Student: Which surface of the target does this binder cover?

Tutor: The target is the penicillinase repressor from Eubacteriales. The binder, an antibody Fv, covers a helix bearing charged and polar side chains, the loops around it and a nearby strand. The structures and binding effects are all computed rather than measured, so they may be mistaken.

Student: The target sequence is: MNSYYGLSEIEYELMQLFWQSDKELFFAEIVRYCNEQKGHDWAQTTIHTYLSRLIQKNVLTSSRKGYKRSYKAKVSEDELSGIWANKFIETSYENSVTKFLVSFTKKTKLSKEEIDHLHQFLDEQLPNDDSSI

The starting binder, numbered sequentially along each chain, is: VH: EVQLVQSGGDLVQPGGSLRLSCAVSGFTVSDFPMTWVRQAPGRGLEWVSLIVRNGETNYADSVKGRFTISRDNSKNTLYLQMNSLRVEDTAVYYCARRPLVNSEESLVEYWGQGTLVTVSS VL: DIQMTQSPSALSASVGDRVTITCQASQDIFYGLNWYQQKPGKAPKLLIYDTDNLQTGVPSRFSGGGSGTDFTFTISSLQPEDIATYYCHQRMSKPRTFGQGTKVELK

Predicted complex (target, then binder):
């Protein structure tokens, strides 16, 4: 079973549409994508359920545009990757990056290049609370 | 520059078979969803079949099990194989290219010129 | 199956008249309603997709509206070249269905 940052394979496929889109997409466009480009042959209610799940997972958002509802990604793929990593460290390593790195490096040897890069990164650029801007 | 040129229409007897062709130019036939739509004389339009980009196929209930949509990239051609033909299959058959979602090139739908299939004894 | 019912089946109008055609879907199709024009002996031409989006190259006198199950198609000022049969069409559910058509004739 593949994990895509906490998304199912189908959920990840749908997010690729939104991440690649320069514009918000309306429901009818998403139905055509699923059924005419991807060949899923899903009922429109099934597609609506997947979109609702993505909204509940905070990766997709929708807006009302007159009588239509449009959809767009709420987070980039890179942002989602970071959220997933933070959650993994929080739940499995008591929110300790140090505990994670200790555990990881006991089984996986980091190259000298990677160690040097991490050391340089940690020494030069540790943001205060404002780095979130 | 996009063209869809149809051929293969004929007069056939009930129970017969026929293959319609839709030769395309200006694009590769497998890059777009392709569809067949028919129109009986004096009647409205009826969707027949779709082949999506990944090769999955869909059929109207009235033709399911008798008709087969396919494509051949080496000939850049869409086909409709029609078996066990009935009088009610008499129609002008159109092929068409469906647009792609979220593609800069692709909002225009292109149609073939139509070809007549007559099923009678 | 989702049935698409157009009204009227035929109409006569003069050049410059406002023409309105309605289409009713038997089930909710959200905004996934398209309008096609077909002139005698010609293939259909897509005019409007997803309720109200004009296809590239379609004159602005054509417009669409509606939602859910009830949709409209309007020609704001009929021109001689608009004499055709008009079809609504949905692709939201299989089978993809057309309305029965509305023939627009010149008075």
């Amino acid at each position: 079973m593949n994990s895509y940052y906490g998304l199912s394979e189908i959920e990840y496929e749908l997010m690729q549409l939104f991440w690649q889109s320069d514009k918000e997409l309306f429901f009818a466009e998403i139905v055509r994508y699923c059924n005419e480009q991807k060949g899923h042959d899903w009922a429109q209610t099934t597609i609506h359920t997947y979109l609702s799940r993505l909204i509940q997972k905070n990766v997709l958002t929708s807006s009302r545009k007159g009588y239509k509802r449009s959809y767009k990604a709420k987070v980039s793929e890179d942002e989602l990757s970071g959220i997933w990593a933070n959650k993994f460290i929080e739940t499995s390593y008591e929110n300790s990056v140090t505990k994670f790195l200790v555990s990881f490096t006991k089984k996986t040897k980091l190259s000298k290049e990677e160690i040097d890069h991490l050391h340089q990164f940690l020494d030069e650029q540790l943001p205060n609370d404002d780095s979130s801007i | 520059e996009v063209q869809l040129v149809q051929s293969g229409g004929d007069l056939v007897q009930p129970g017969g078979s026929l293959r319609l062709s839709c030769a395309v130019s200006g694009f590769t036939v497998s890059d777009f969803p392709m569809t067949w739509v028919r129109q009986a004389p004096g009647r409205g339009l009826e969707w027949v079949s779709l082949i999506v980009r990944n090769g999955e196929t869909n059929y109207a209930d009235s033709v399911k099990g008798r008709f087969t949509i396919s494509r051949d990239n080496s000939k850049n051609t869409l086909y409709l194989q029609m078996n066990s033909l009935r009088v009610e299959d008499t129609a002008v058959y159109y092929c068409a290219r469906r647009p792609l979602v979220n593609s800069e090139e692709s909002l225009v739908e292109y149609w073939g010129q139509g070809t007549l299939v007559t099923v009678s004894s | 199956d989702i049935q698409m019912t157009q009204s009227p089946s035929a109409l006569s109008a003069s050049v410059g008249d406002r023409v309105t055609i309605t289409c009713q879907a038997s089930q909710d199709i959200f905004y996934g309603l398209n309008w096609y024009q077909q002139k005698p002996g010609k293939a259909p031409k897509l005019l409007i997709y997803d309720t109200d989006n004009l296809q590239t190259g379609v004159p602005s006198r054509f417009s669409g509206g509606g939602s859910g199950t009830d949709f409209t198609f309007t020609i704001s000022s009929l021109q001689p070249e608009d004499i055709a049969t008009y079809y609504c069409h949905q692709r939201m559910s299989k089978p993809r269905t057309f309305g029965q058509g509305t023939k627009v004739e010149l008075k």

Light Asp52 forms a salt bridge with target Lys68, and light Ser93 grazes target Gln44. What's the likely effect of light D52L + S93G?

Tutor: Likely a large loss in binding. No reliable pose emerges. Leucine cannot pair with lysine, and glycine may loosen its loop, so either could be responsible.

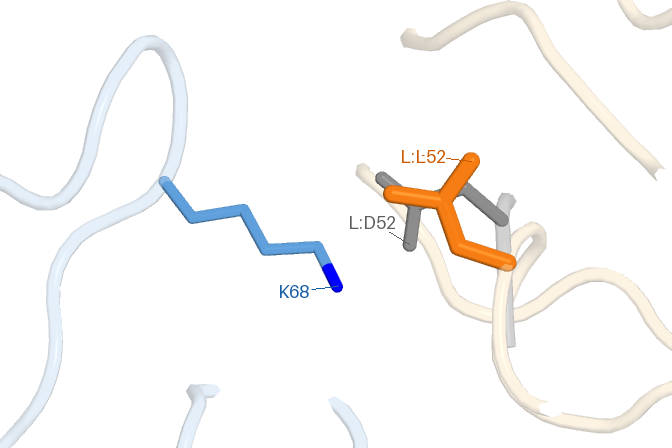
Light D52L beside target Lys68, with the old side chain gray, the new one orange and target residues blue. Dashes in these pictures mark polar contacts in a single prediction; the text follows the consensus of the predictions, so the two can differ.

Student: Heavy Val108 has no steady contact, while light Met92 packs against target Phe27, Ala28, Val31 and Gln44. How does heavy V108F + light M92F change binding?

Tutor: It is predicted to erode binding badly, leaving the placement uncertain. A rigid ring may not fit where flexible methionine does, though the heavy substitution could also matter.

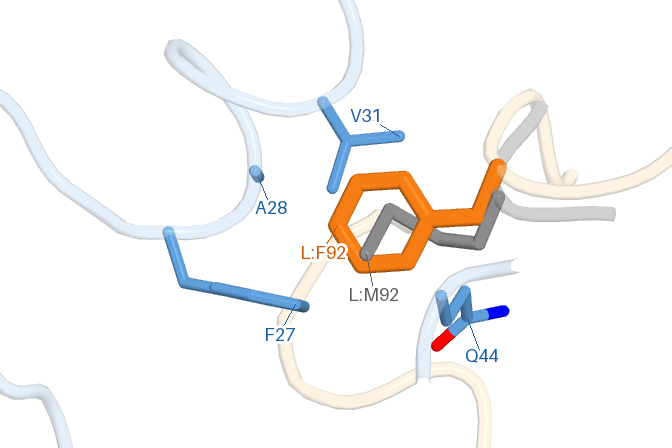
Light M92F with target Phe27, Ala28, Val31 and Gln44.

Student: Heavy Val52 rests on target Glu36 and Gly39, and heavy Leu100 on target Gln37. Is heavy V52N + L100Q harmful or helpful?

Tutor: Very harmful, the predictions suggest, with no convincing complex. Both substitutions put amides where nonpolar groups pack, perhaps without partners to repay the cost of shedding water.

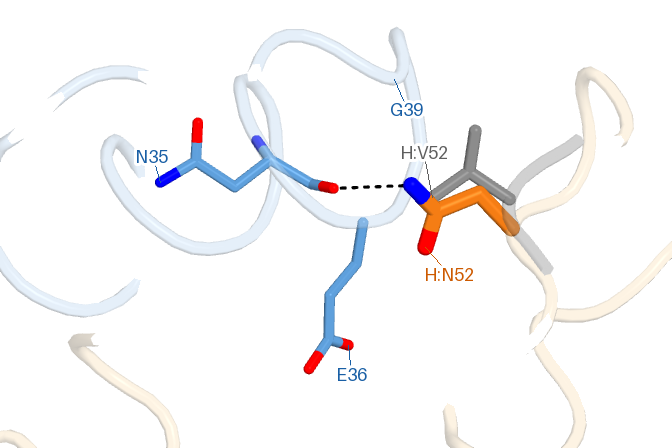
Heavy V52N with target Asn35, Glu36 and Gly39.

Student: Heavy Leu50 contacts target Glu36. Light Tyr31 lies against target Tyr67 and Lys68, hydrogen-bonding to their backbone. Does heavy L50F + light Y31F reduce affinity?

Tutor: No, predicted affinity stays about the same. Heavy Phe50 only brushes target Asn35 and Glu36. Light Phe31 keeps the packing without the hydrogen bonds, suggesting that the hydroxyl is dispensable. The starting design remains the current lead.

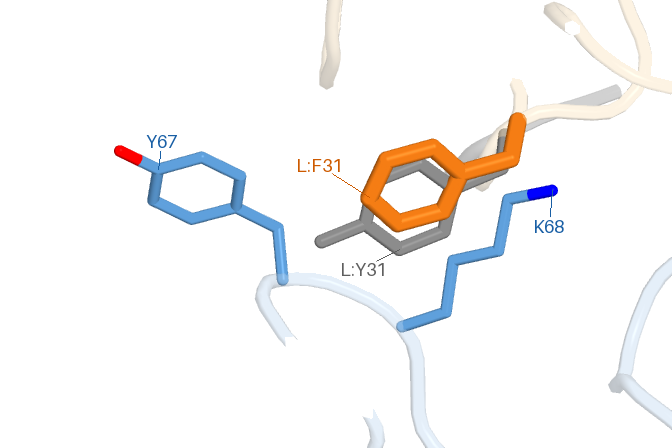
Light Y31F with target Tyr67 and Lys68.

Student: Neither heavy Pro99 nor heavy Leu107 touches the target steadily. What's the verdict on heavy P99G + L107Y?

Tutor: Favourable: predicted binding improves, and this variant becomes the current lead. Heavy Tyr107 reaches target Glu29 and Arg32, whose long side chains suit an aromatic face. Heavy Gly99 makes no steady contact but may let the loop adjust, and heavy Arg98 no longer sits near the like charge of target Arg32. Either substitution could contribute.

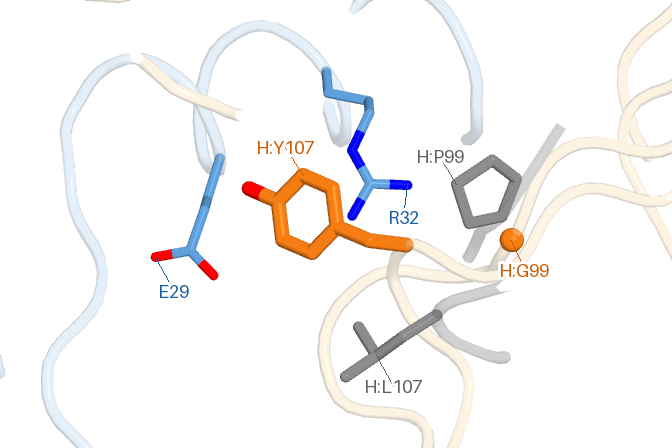
Heavy P99G + L107Y with target Glu29 and Arg32.

Student: Heavy Glu56 skims target Gly39, and light Arg96 makes a salt bridge with target Glu36. What should I expect from heavy E56K + light R96Y?

Tutor: Likely a gain in binding, and both are carried forward. Heavy Lys56 packs against target Gly39 and hydrogen-bonds to its backbone, as an amine can with a carbonyl. Light Tyr96 only grazes target Asn35 and Glu36, while light Lys94 gains a backbone bond to that asparagine. Dropping an arginine may ease crowding among the binder's positive charges.

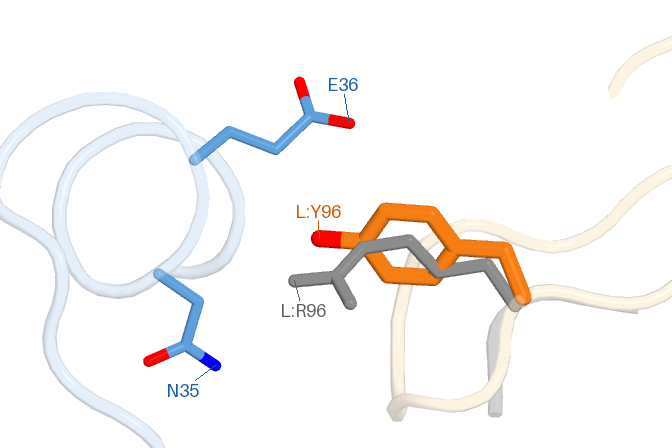
Light R96Y with target Asn35 and Glu36.

Student: Heavy Asn102 hydrogen-bonds to target Gln20 and Ser21, and light Asp28's backbone to target Gln44. Explain briefly how heavy N102L + light D28N changes binding.

Tutor: It leaves modelled binding about as is, so neither is kept. Heavy Leu102 trades hydrogen bonds for packing on target Leu17, Gln20, Ser21 and Leu25, perhaps an even exchange. Light Asn28 retains the backbone bond, which needs no particular side chain.

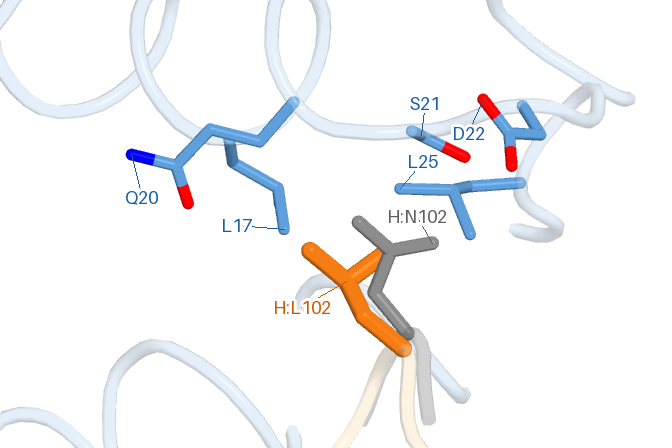
Heavy N102L with target Leu17, Gln20, Ser21, Asp22 and Leu25.

Student: Light Ile29 just reaches target Gln44, and light Ser93 now has no steady partner. Does light I29P + S93P help or harm?

Tutor: It is predicted to do great harm, and the binder finds no dependable position. Proline restricts the backbone and may distort the loops presenting light Phe30 and Met92, which both pack on the target.

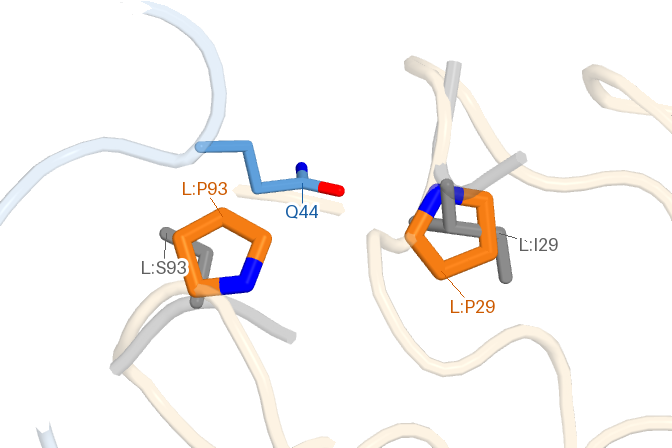
Light I29P + S93P laid onto the earlier design's pose, near target Gln44.

Student: Heavy Arg98 has only glancing contact with target Glu36, as does light Tyr96. Does heavy R98S + light Y96R lower affinity?

Tutor: Yes, predicted affinity falls sharply. Light Arg96 restores its salt bridge to target Glu36, but heavy Ser98 has no steady contact, and the backbone bonds to target Gly39 and Asn35 disappear. Earlier leads tolerate light Arg96, so I suspect the short serine supports its loop poorly, though this pair cannot establish that.

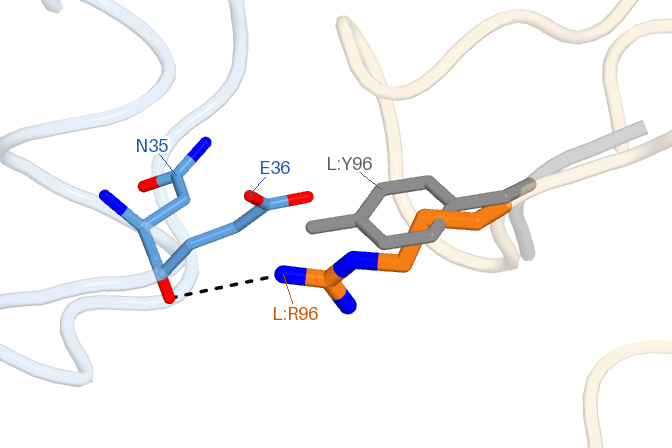
Light Y96R with target Asn35 and Glu36.

Student: Heavy Val52 still rests on target Glu36 and Gly39, and heavy Asn58 hydrogen-bonds to target Asp41. What's the verdict on heavy V52A + N58F?

Tutor: Favourable, with stronger computed binding, so this is now the current lead. Heavy Ala52 keeps contact with target Glu36, and heavy Phe58 covers target Gly39 and Asp41. Heavy Arg53 and Asn54 gain backbone-to-backbone hydrogen bonds with target Glu36 and Gln37, respectively. Alanine may let the loop settle closer, while glycine's exposed backbone offers the ring a flat seat.

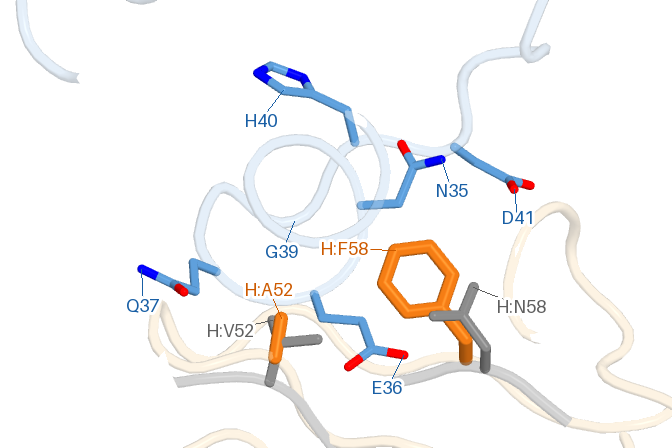
Heavy V52A + N58F with target Asn35, Glu36, Gln37, Gly39, His40 and Asp41.

Student: Heavy Val101 packs against target Glu29, Arg32 and Tyr33, its backbone bonding to target Gln37. Light Asp28 now just brushes target Gln44. What's the likely effect of heavy V101I + light D28E?

Tutor: Likely no real change, and the current lead stands. Heavy Ile101 keeps the backbone bond and packs on target Glu29, Tyr33 and Gln37, while light Glu28's backbone bonds to target Gln44. Both substitutions preserve the chemistry, which may be why little changes.

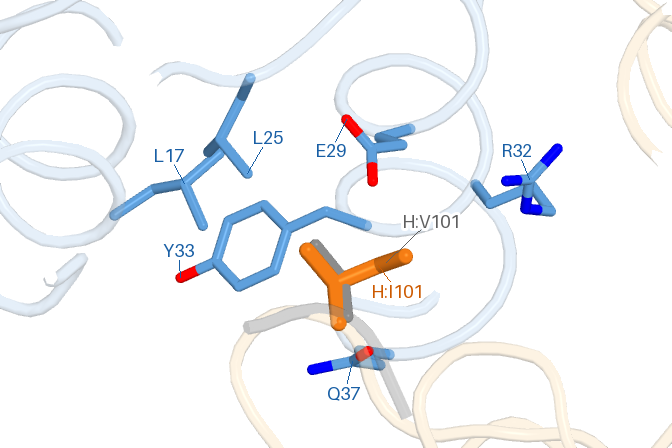
Heavy V101I with target Leu17, Leu25, Glu29, Arg32, Tyr33 and Gln37.

Student: Heavy Arg98 grazes target Glu36. Light Arg91 forms a salt bridge with it but also sits near target Arg32. How does heavy R98Q + light R91N affect binding?

Tutor: Predicted binding stays much the same, so neither is adopted. Heavy Gln98 still grazes target Glu36, and light Asn91 hardly touches either target residue. Losing attraction and repulsion together may balance out, and light Lys94 gains a salt bridge with target Asp41.

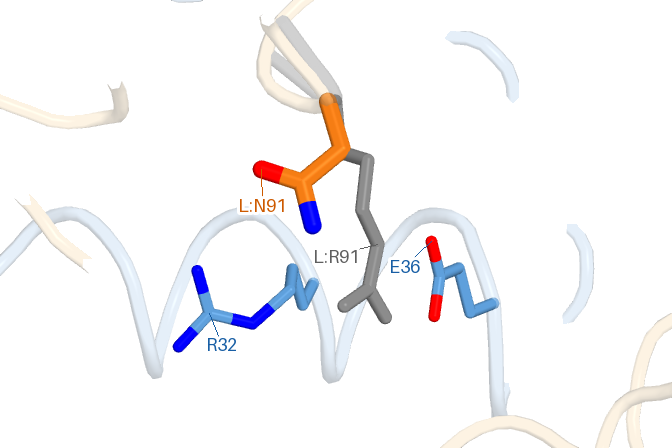
Light R91N with target Arg32 and Glu36.

Student: Heavy Gly99 skims target Gln37, and light Asp52 pairs with target Lys68. Is heavy G99N + light D52W harmful or helpful?

Tutor: Severely harmful, going by the prediction, which yields no trustworthy pose. As with leucine earlier, a larger nonpolar group replaces light Asp52 and may fit poorly. Heavy Asn99 could also strain its loop.

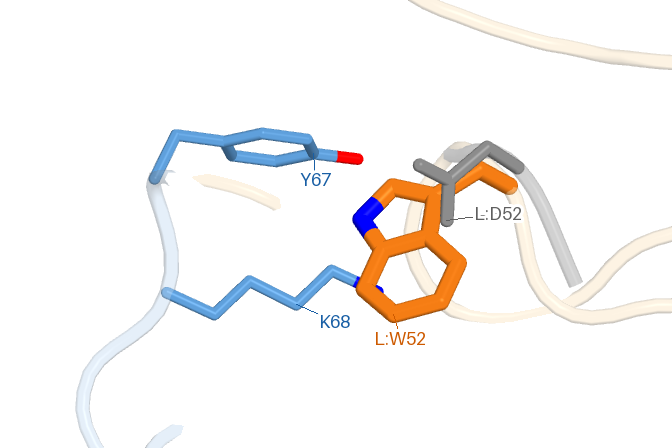
Light D52W laid onto the earlier design's pose, near target Tyr67 and Lys68.

Student: Light Thr51 brushes target Tyr67, and light Tyr96 now packs against target Glu36 and hydrogen-bonds to it. Does light T51N + Y96P reduce affinity?

Tutor: No, expected affinity holds about level, and the current lead stays. Light Pro96 loses steady contact, perhaps offset by light Asn51 hydrogen-bonding to target Tyr67. Light Asp52's salt bridge also vanishes, so that bridge alone probably doesn't explain the losses seen when the aspartate is replaced.

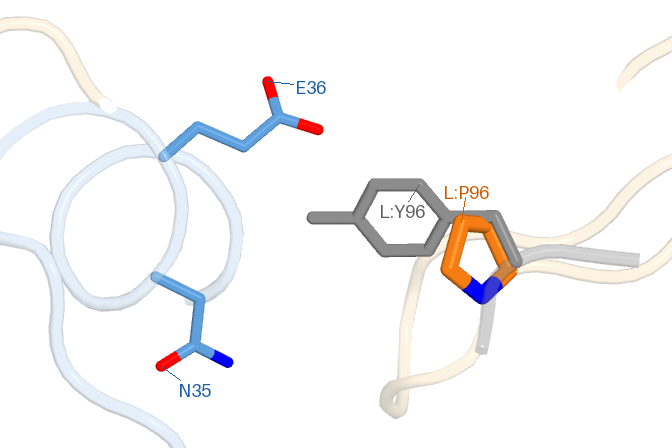
Light Y96P with target Asn35 and Glu36.

Student: Heavy Pro33 and Ala52 both sit against target Glu36. What's your verdict on heavy P33N + A52T?

Tutor: Unfavourable, with weaker predicted binding. Heavy Asn33 keeps its contact, but heavy Thr52 makes only slight ones, and the backbone-to-backbone bonds of heavy Arg53 and Asn54 are lost. They are also absent with valine there, so a branched side chain may hold the loop away.

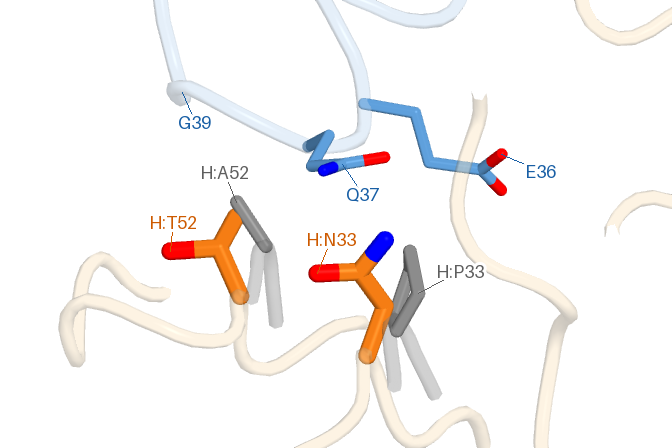
Heavy P33N + A52T with target Glu36, Gln37 and Gly39.

Student: Heavy Arg53 bonds to target Glu36 through its backbone and packs on target Gln37, while heavy Arg98 grazes that glutamate. What would heavy R53I + R98K do?

Tutor: Likely little to binding, so neither is retained. Heavy Ile53 and Lys98 reproduce those contacts. Position 53 seems to supply backbone and packing more than charge.

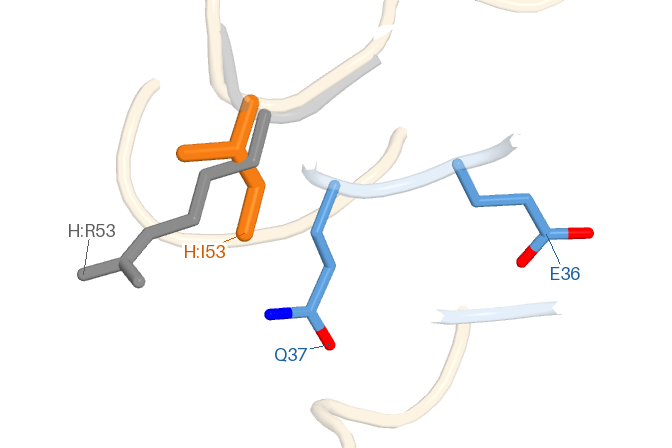
Heavy R53I with target Glu36 and Gln37.

Student: Light Ile29 skims target Gln44. Light Asp50 forms a salt bridge with target Arg32 and a backbone bond to target Lys68. How does light I29F + D50N change binding?

Tutor: It leaves computed binding essentially as is. Light Phe29 remains peripheral, and light Asn50 keeps only the backbone bond. Light Tyr31 loses its contacts with target Phe26, Phe27 and Ala28, but heavy Gly99 and Ser106 now hydrogen-bond to target Arg32, possibly compensating.

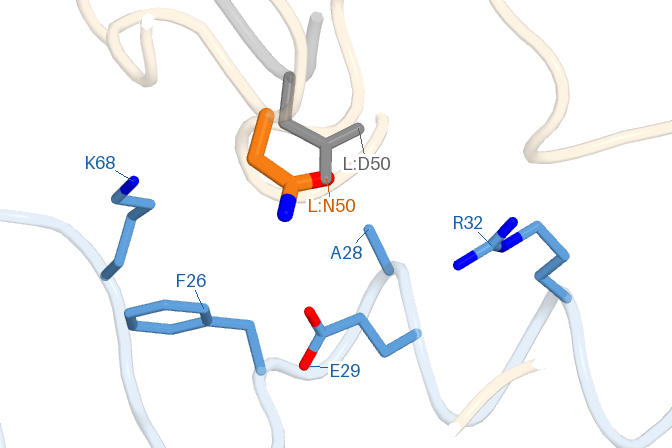
Light D50N with target Phe26, Ala28, Glu29, Arg32 and Lys68.

Student: Which design comes out best overall?

Tutor: The one carrying heavy V52A + E56K + N58F + P99G + L107Y and light R96Y. Its predicted binding is far better than the starting design's, with moderate confidence in the interface.

Its sequence is: VH: EVQLVQSGGDLVQPGGSLRLSCAVSGFTVSDFPMTWVRQAPGRGLEWVSLIARNGKTFYADSVKGRFTISRDNSKNTLYLQMNSLRVEDTAVYYCARRGLVNSEESYVEYWGQGTLVTVSS VL: DIQMTQSPSALSASVGDRVTITCQASQDIFYGLNWYQQKPGKAPKLLIYDTDNLQTGVPSRFSGGGSGTDFTFTISSLQPEDIATYYCHQRMSKPYTFGQGTKVELK

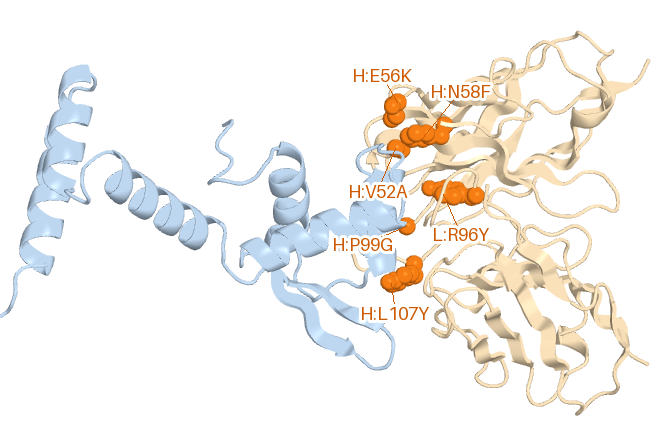
The final complex, with the target pale blue, the binder pale orange and side chains that differ from the start as orange spheres.

Student: So what does this target want from a binder?

Tutor: The predictions favor a close fit around target Glu36 through Asp41: small, nonpolar alanine at heavy 52, backbone hydrogen bonds from heavy 53 and 54, and lysine at heavy 56 and an aromatic ring at heavy 58 over target Gly39. Along the helix, they favor nonpolar packing from heavy Leu100 and Val101, with heavy Tyr107 against target Glu29 and Arg32. Light Phe30 and flexible Met92 cover target Phe27, and light Asp52 faces target Lys68. The salt bridges from light 50, 91 and 96 appear replaceable.

Because the substitutions come in pairs, the cautions are inferences. The predictions argue against polar residues at heavy 52, serine at heavy 98, large nonpolar groups at light 52, a ring at light 92, and glycine or proline at light 93.